User: I have a nanobody design against a DUF4189 domain-containing protein from Hyphomicrobiales.

Target: MKLGFLMIILTLVENGQLSAAFVNTATLEECEQRAAVVRGILAKGEYPIEQMVCRAAEVEFEPFAHGMEQFAEKQTYLVSFDDRTATVEAVASCEAAKAKAGRFCATSTQKIVAESE

Starting nanobody: QVQLQESGGGLVQAGGSLRLSCAASGNIGMILYMGWYRQAPGKERELVAGIYASGSTEYADSVKGRFTISRDNAKNTVYLQMNSLKPEDTAVYYCAVRTLSINEDPGTTTYWGQGTQVTVSS

This is the structural model for those sequences.
């Protein structure tokens, strides 16, 4: 089983809903260095970050905003994480998901490209 | 590469209304801010209104109560509803969109529209 690393950014959008952005990295160090730069930029711009974490994950996503069209379809995900790892599961809607500590429901225009074996 | 498509400018009598639109398309990235600036001949470009990703808005003092900024997130489009227009509102209005790239080289970029003329006659 092979794990990569994933920077996960959950932001609040209208009506208390969450949007997710994902960045794949090869190492935790790379993830944390990139996260530090992004966090510095977002602090200046009043961006409503709910969570920004780096975690080991078995899923990979297409690059953020790559190939995005004006009417890009969004996918709903359940994002769960602990101190070291995260899981991301595509779901039909947030209404099907029960609230649970450490679990977030968010939408993203990014699609899963591959799952680690 | 972000493209901005502005519309809604024109000629209007004082007291009238116009609605400006700016649609962002292309490889947009994470949008941090969308807004409107204006520039009259011989003057510096000035902020008119802006809306942050949070939904927070800002307005120039000269337009508060008359202009309303809003955004359609599904269409990546920002609108400026301009009511009670005055001759001093005459200017070229520019859409501005600030984006964040979170991929390999994180950073911000501001994109500007080509401008749309708003003329308010007395």
């Amino acid at each position: 089983m092979k794990l990569g690393f994933l920077m996960i950014i959950l932001t609040l959008v209208e009506n208390g809903q969450l949007s997710a952005a994902f960045v794949n990295t090869a190492t935790l160090e790379e993830c944390e260095q990139r996260a530090a730069v992004v966090r510095g930029i977002l602090a200046k711009g009043e961006y409503p970050i709910e969570q920004m974490v780096c975690r080991a994950a078995e899923v990979e996503f297409e690059p953020f905003a790559h190939g995005m069209e004006q009417f890009a379809e969004k996918q709903t995900y359940l994002v769960s994480f602990d101190d070291r790892t995260a899981t991301v599961e595509a779901v039909a809607s947030c209404e099907a998901a029960k609230a649970k500590a450490g679990r977030f429901c968010a939408t993203s225009t990014q699609k899963i490209v591959a799952e680690s074996e | 590469q972000v493209q901005l498509q502005e519309s809604g400018g024109g000629l209007v009598q004082a007291g009238g209304s116009l609605r400006l639109s700016c649609a962002a398309s292309g490889n947009i990235g994470m949008i941090l801010y969308m807004g409107w600036y204006r520039q009259a001949p011989g003057k510096e470009r000035e902020l008119v209104a802006g809306i942050y990703a949070s939904g927070s808005t800002e307005y120039a003092d000269s337009v508060k109560g008359r202009f309303t900024i809003s955004r359609d997130n599904a269409k990546n489009t920002v609108y400026l509803q301009m009511n009670s227009l005055k001759p001093e509102d005459t200017a070229v209005y520019y859409c501005a969109v600030r984006t964040l790239s979170i991929n390999e080289d994180p950073g911000t970029t501001t994109y500007w529209g080509q401008g749309t003329q708003v003329t308010v006659s007395s």

How does it sit on the target?

Reply: The predictions cannot place it with confidence. All structures and binding outcomes here are computed, with no measured affinities behind them. Residues are numbered sequentially along each chain, not by an antibody scheme. This design is the current lead until a variant improves on it.

User: Does I28L leave binding intact?

Reply: Yes, predicted binding is essentially untouched. The edit moves a side-chain branch in CDR1, but neither version has a reliable pose from which to read contacts. It is not kept.

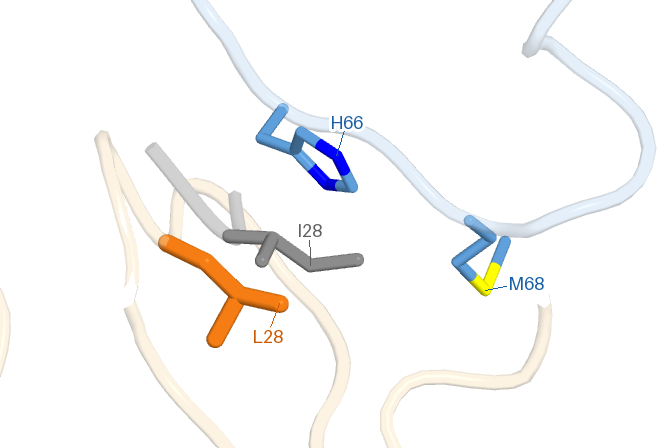
I28L beside target His66 and Met68, with the old side chain gray, the new one orange and target residues blue. Here and below, any dashes link polar atoms that lie close in one sampled model; only those that persist from model to model count as bonds in the text.

User: Is binding worse or better with L32V+N103E?

Reply: Neither; it is predicted to be about the same. Shortening CDR1's Leu32 and putting a negative charge in CDR3 leave the placement just as uncertain, so the current lead stays.

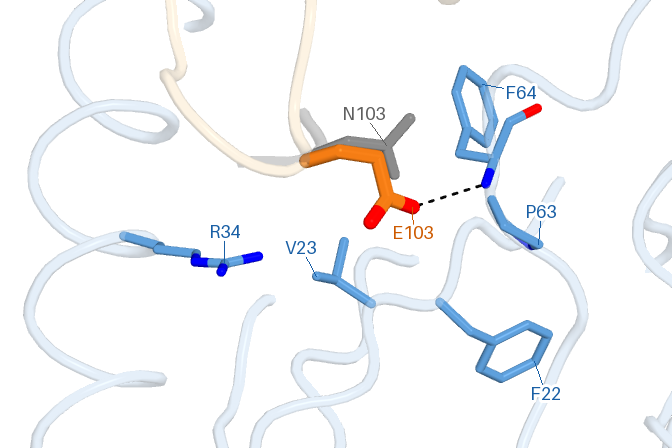
N103E with target Arg34, Pro63 and Phe64.

User: Does the G29K+I102L variant bind less well than the current lead?

Reply: No, about as well in the predictions. Contacts do emerge: Lys29 in CDR1 lies against target Phe64 and hydrogen-bonds to target Thr109, while Leu102 in CDR3 meets target Ile9, Val23, Val38 and Phe64. They bring no clear advantage, and neither edit is kept.

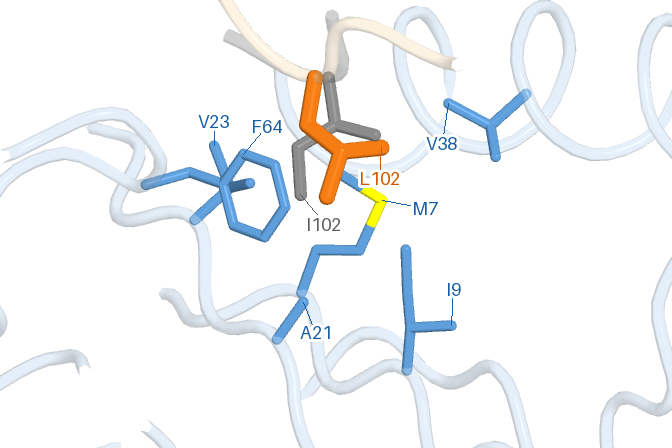
I102L among target Ile9, Val23, Val38 and Phe64.

User: Does S101D preserve binding?

Reply: Yes, and it improves predicted binding, making this the current lead. Asp101 in CDR3 has no consistent target partner, so its contacts do not explain the gain. The nanobody does now have a defined pose, with CDR1 near target Tyr47 and Phe64, CDR2 at target Glu46, and CDR3 along the target helix bearing Val38, Ile41 and Leu42.

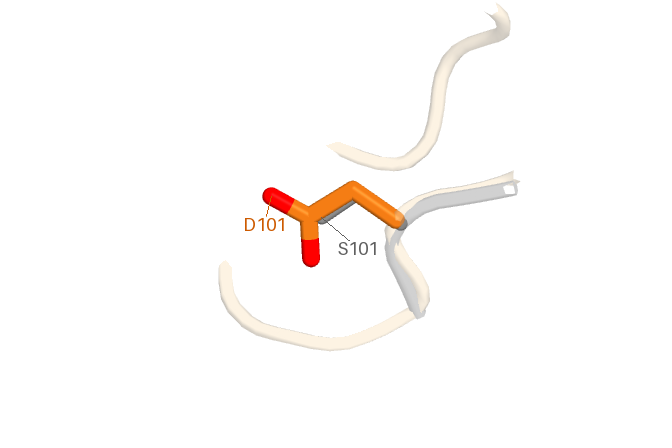
S101D, with no target residue close enough to draw.

User: Is binding worse or better with G29M+L32F+N103W?

Reply: Worse, as modelled. In the current lead, Gly29 grazes target Phe64 and Ala65, Leu32 rests on target Tyr47, and Asn103 hydrogen-bonds with target Arg34 and Phe64. With all three enlarged, the pose becomes uncertain. Crowding is plausible, though no single edit can be blamed, and the set is dropped.

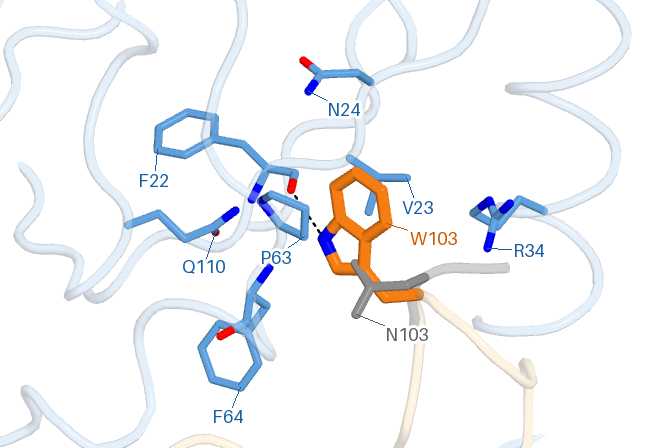
N103W with target Arg34, Pro63 and Phe64.

User: Does L32I+A53S bind less well than the current lead?

Reply: Yes, it is predicted to bind less well and is set aside. Leu32 and CDR2's Ala53 both lean on target Tyr47, whereas the variant cannot be placed reliably. Shifting a branch and adding a hydroxyl may spoil the nonpolar fit around that ring.

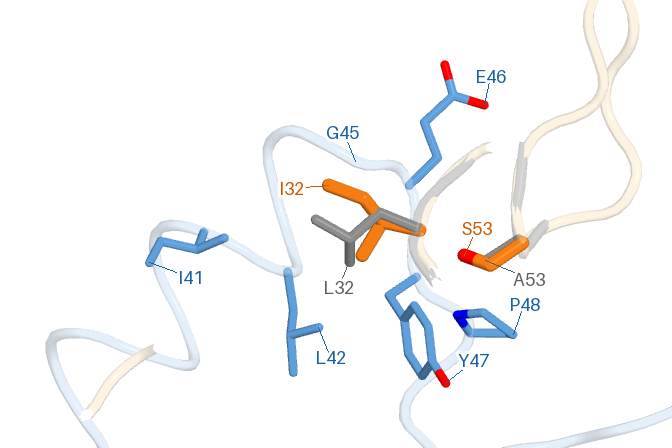
A53S and L32I, laid onto the earlier design's pose, near target Leu42, Glu46 and Tyr47.

User: Does M30V+L100M leave binding intact?

Reply: No, it impairs predicted binding, so the current lead stands. Met30 in CDR1 reaches target Leu42, Tyr47 and Phe64, and Leu100 in CDR3 covers target Ile41 and Leu42. Both replacements are hydrophobic, yet no dependable pose remains, suggesting that shape matters at one or both sites.

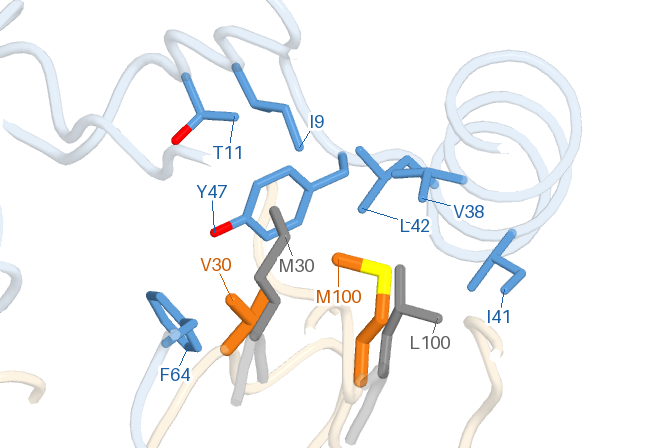
M30V and L100M with target Ile41, Leu42, Tyr47 and Phe64.

User: Is binding worse or better with S56T?

Reply: Neither; computed binding hardly changes, and Ser56 stays. Serine and threonine at this CDR2 position both hydrogen-bond to target Glu46, so their shared hydroxyl probably does the same job.

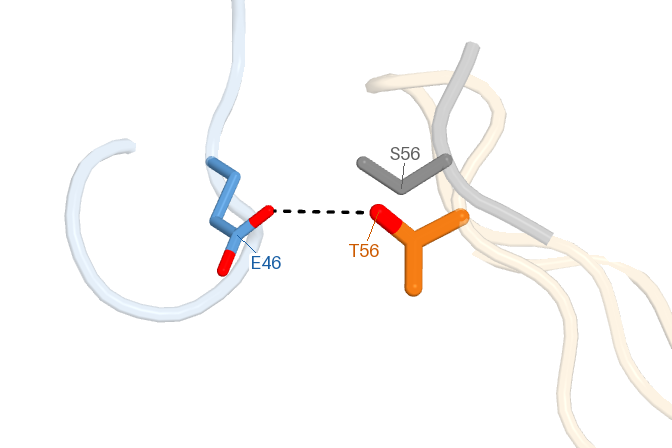
S56T beside target Glu46.

User: Does the I102W variant bind less well than the current lead?

Reply: Yes, far less well by prediction. Ile102 nestles against target Val23, Val38 and Phe64, while tryptophan leaves the nanobody without a settled pose. Its double ring is probably too bulky for this hydrophobic pocket. Ile102 remains.

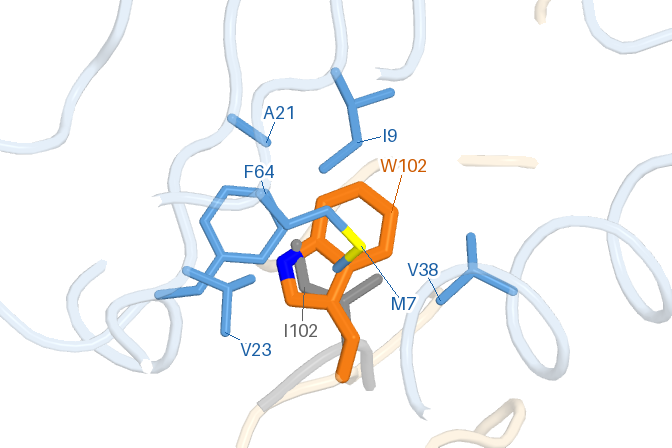
I102W among target Val23, Val38 and Phe64.

User: Does binding hold up with I28L+M30I+G107V?

Reply: Yes, and it is predicted to improve, so all three edits carry forward. Ile28 has no stable contact, but Leu28 lies against target His66 and Gly67 and forms a backbone-to-backbone hydrogen bond with that histidine. Ile30 retains methionine's partners, target Leu42, Tyr47 and Phe64. In CDR3, Gly107 skims target Ile41, while Val107 has no lasting contact.

Elsewhere, Asn103 gains packing against target Pro63 and Phe64, and Leu32 leaves target Tyr47. Closer engagement of the target's 63–67 loop may explain the gain, but no edit is isolated here, and I28L alone makes no clear difference to the starting design.

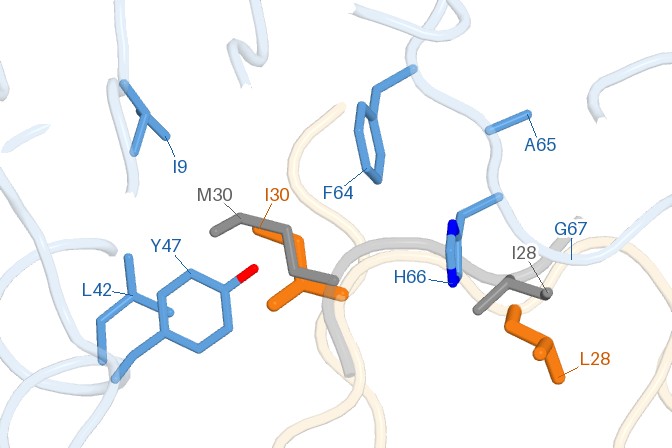
M30I and I28L with target Leu42, Tyr47, Phe64, His66 and Gly67.

User: Is binding worse or better with N27S?

Reply: Worse in the predictions, so Asn27 stays. This CDR1 asparagine rests against target Met68, whereas serine only brushes target Ala65. The shorter side chain seems to lack the reach to engage that loop.

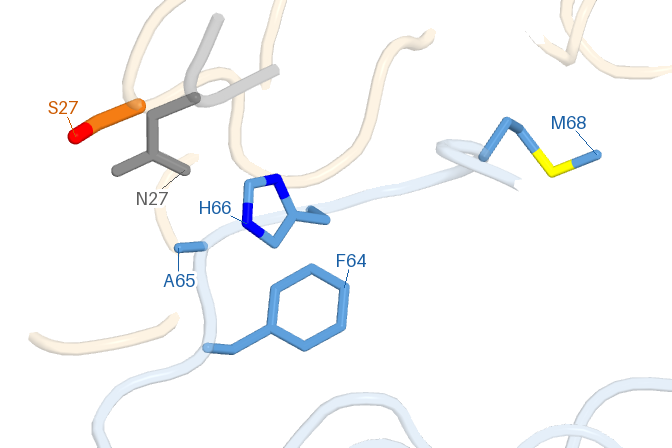
N27S near target Ala65, His66 and Met68.

User: Does G29H bind less well than the current lead?

Reply: No, it is expected to bind better and becomes the current lead. Gly29 has only glancing contact with target Phe64 and His66, while His29 hydrogen-bonds to His66 through its own backbone. The binder's Asn27 also gains a bond to that target residue's backbone, although binder Leu28 loses its packing there and binder Asn76 its hydrogen bond. Since the new bonds involve backbone atoms, the edit may help by adjusting CDR1's shape.

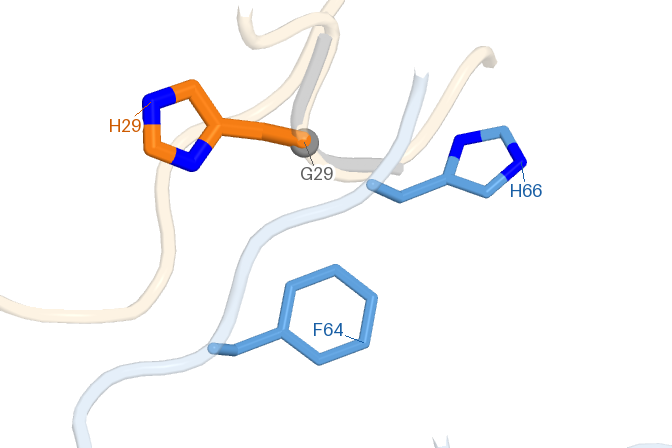
G29H beside target Phe64 and His66.

User: Does I102F leave binding intact?

Reply: No, it severely impairs predicted binding and is dropped. Phe102 keeps isoleucine's contacts with target Val23 and Val38, adds target Ile9 and Ala21, and bonds through its backbone to target Arg34, but loses target Phe64. Ile30 gains target Leu42, yet Asn27 and His29 lose their bonds to target His66, and Tyr52 comes off target Glu46. Accommodating the ring apparently costs contacts in the other binding loops.

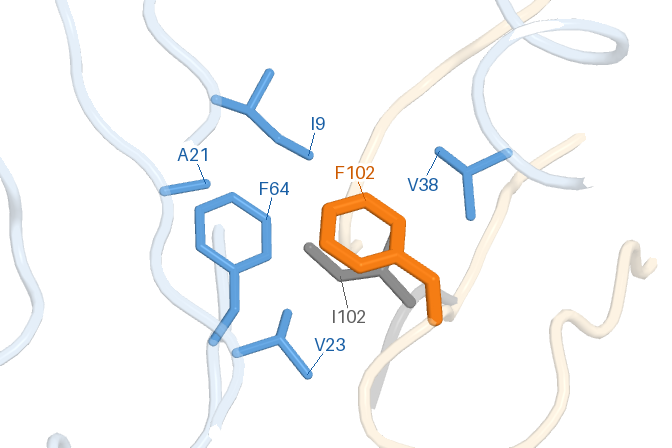
I102F among target Ile9, Ala21, Val23, Val38 and Phe64.

User: Is binding worse or better with S56T on the current lead?

Reply: Neither; the prediction is again about level. Thr56 keeps serine's hydrogen bond to target Glu46 and adds some packing against it, without evident benefit. The current lead is unchanged.

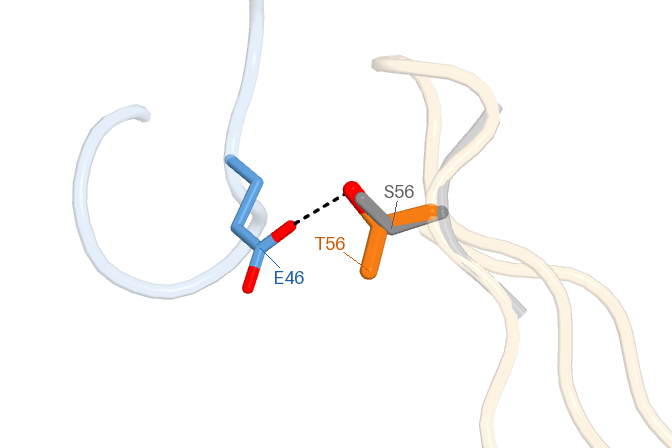
S56T with target Glu46.

User: Does N27M+I30R+S54N bind less well than the current lead?

Reply: Yes, predicted binding is far weaker, and none is kept. Before the edits, Asn27 engages target Ala65 and His66, Ile30 sits against target Tyr47 and Phe64, and CDR2's Ser54 holds target Glu46 through backbone and side-chain hydrogen bonds. Afterwards there is no trustworthy pose. Arginine's charge in a hydrophobic site is a likely cost, but the other edits could also contribute.

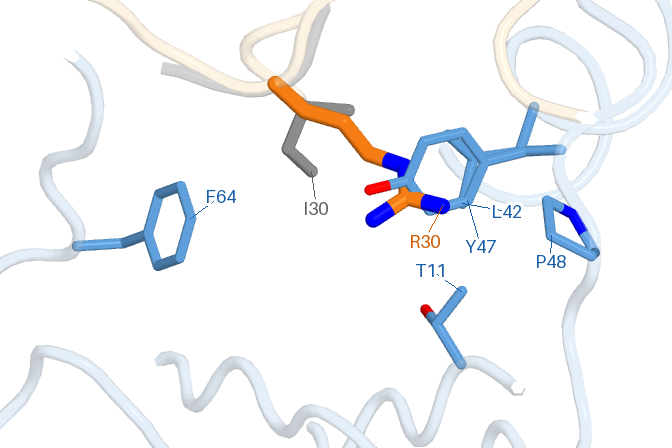
I30R, laid onto the earlier design's pose, near target Leu42, Tyr47 and Phe64.

User: Does L28R+L32I preserve binding?

Reply: No, modelled binding falls sharply, and the pair is discarded. Arg28 keeps the backbone bond to target His66 but lies against target Met68 instead of Gly67. Ile32, like leucine, only skirts target Ile41, Leu42 and Gly45, and it no longer brushes target Tyr47. Asn27 loses target Ala65 and His66, and Ser54 loses its backbone bond to target Glu46. The disturbance thus seems to spread into CDR2, though either edit could be responsible.

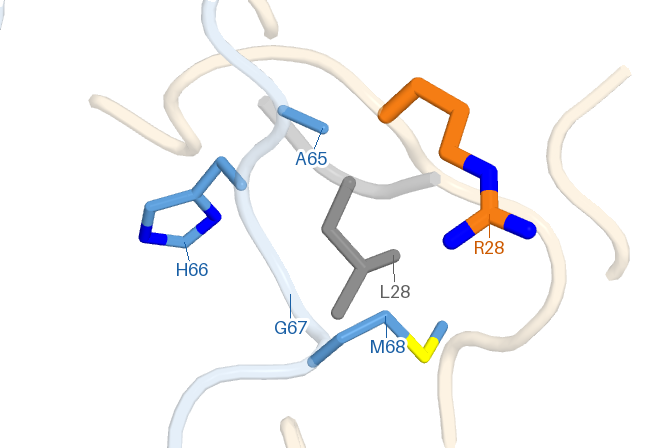
L28R beside target Ala65, His66, Gly67 and Met68.

User: Is binding worse or better with Y52N+S56T?

Reply: Better, by prediction, and both edits join the current lead. Tyr52 in CDR2 simply rests on target Gly45 and Glu46, whereas Asn52 hydrogen-bonds to the glycine's backbone and to the glutamate. Thr56 keeps serine's bond to target Glu46. Leu32 gains packing against target Ile41, while Ser54 gives up its backbone bond to target Glu46. Since S56T alone is neutral, the smaller, hydrogen-bonding Asn52 probably drives the gain, though the two may cooperate.

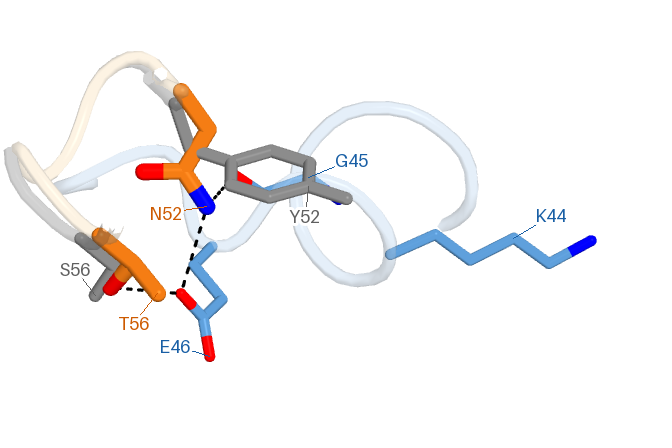
Y52N and S56T with target Lys44, Gly45 and Glu46.

User: Does the N103Y variant bind less well than the current lead?

Reply: Yes, far less well as computed, so Asn103 stays. It fits against target Pro63 and Phe64, bonding to the latter's backbone and, through its own backbone, to target Arg34. With tyrosine, the placement becomes unreliable. A large ring probably cannot reproduce the compact amide's hydrogen-bond geometry.

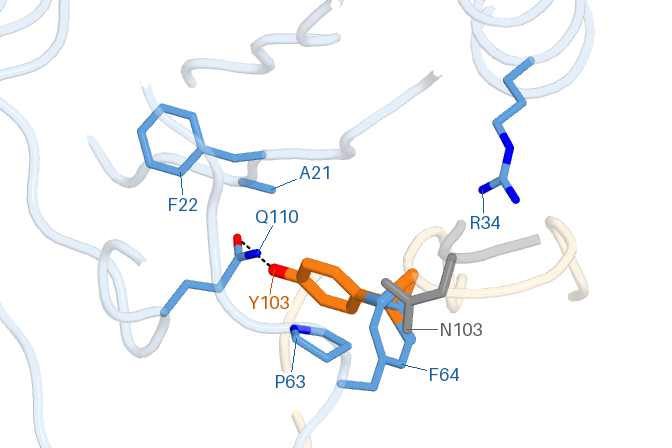
N103Y with target Arg34, Pro63 and Phe64.

User: Does I30Q leave binding intact?

Reply: No, it greatly weakens predicted binding and is not kept. Ile30 touches both target Tyr47 and Phe64; Gln30 keeps the phenylalanine but trades the tyrosine for packing and a hydrogen bond with target His66. The pose shifts: Asn27 leaves target Ala65 and His66 for target Thr109, His29 meets target Ser19 and Phe64, and Leu28 loses its backbone bond to target His66. A polar amide seems poorly suited to this aromatic patch.

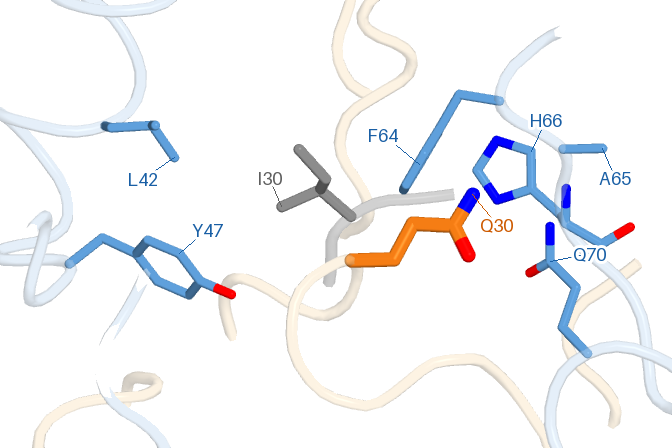
I30Q near target Tyr47, Phe64 and His66.

User: Which design is best overall?

Reply: The one carrying I28L+G29H+M30I+Y52N+S56T+S101D+G107V. It is predicted to bind far better than the start, with a confidently modelled interface.

Final nanobody: QVQLQESGGGLVQAGGSLRLSCAASGNLHIILYMGWYRQAPGKERELVAGINASGTTEYADSVKGRFTISRDNAKNTVYLQMNSLKPEDTAVYYCAVRTLDINEDPVTTTYWGQGTQVTVSS

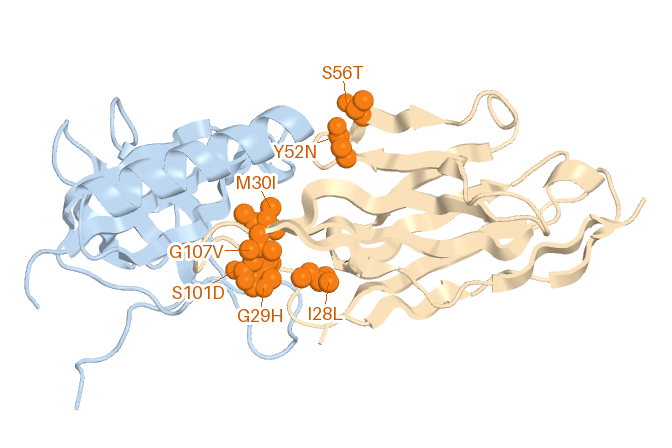
The final complex, with the target pale blue, the binder pale orange and side chains that differ from the start as orange spheres.

User: What does this target want from a binder?

Reply: The predictions favor medium-sized aliphatic side chains at the center: Ile30 against target Tyr47 and Phe64, Leu100 against target Ile41 and Leu42, and Ile102 against target Val23, Val38 and Phe64.

Around that center, they favor compact hydrogen-bonding groups. Asn27 and the backbones of Leu28 and His29 hold target His66. Asn52, Ser54 and Thr56 surround target Glu46, and Asn103 links target Arg34 with the backbone of target Phe64. The binder's Asp101 is favored too, for reasons its contacts do not reveal.

On the binder, they argue against aromatic rings at 102 or 103, a polar side chain at 30, and shortening Asn27 to serine. Arginine at 28 or 30 and isoleucine at 32 are also suspect, though they appear only in combinations. Extra contacts at one position are not expected to help if the other loops lose their hold on target His66 and Glu46.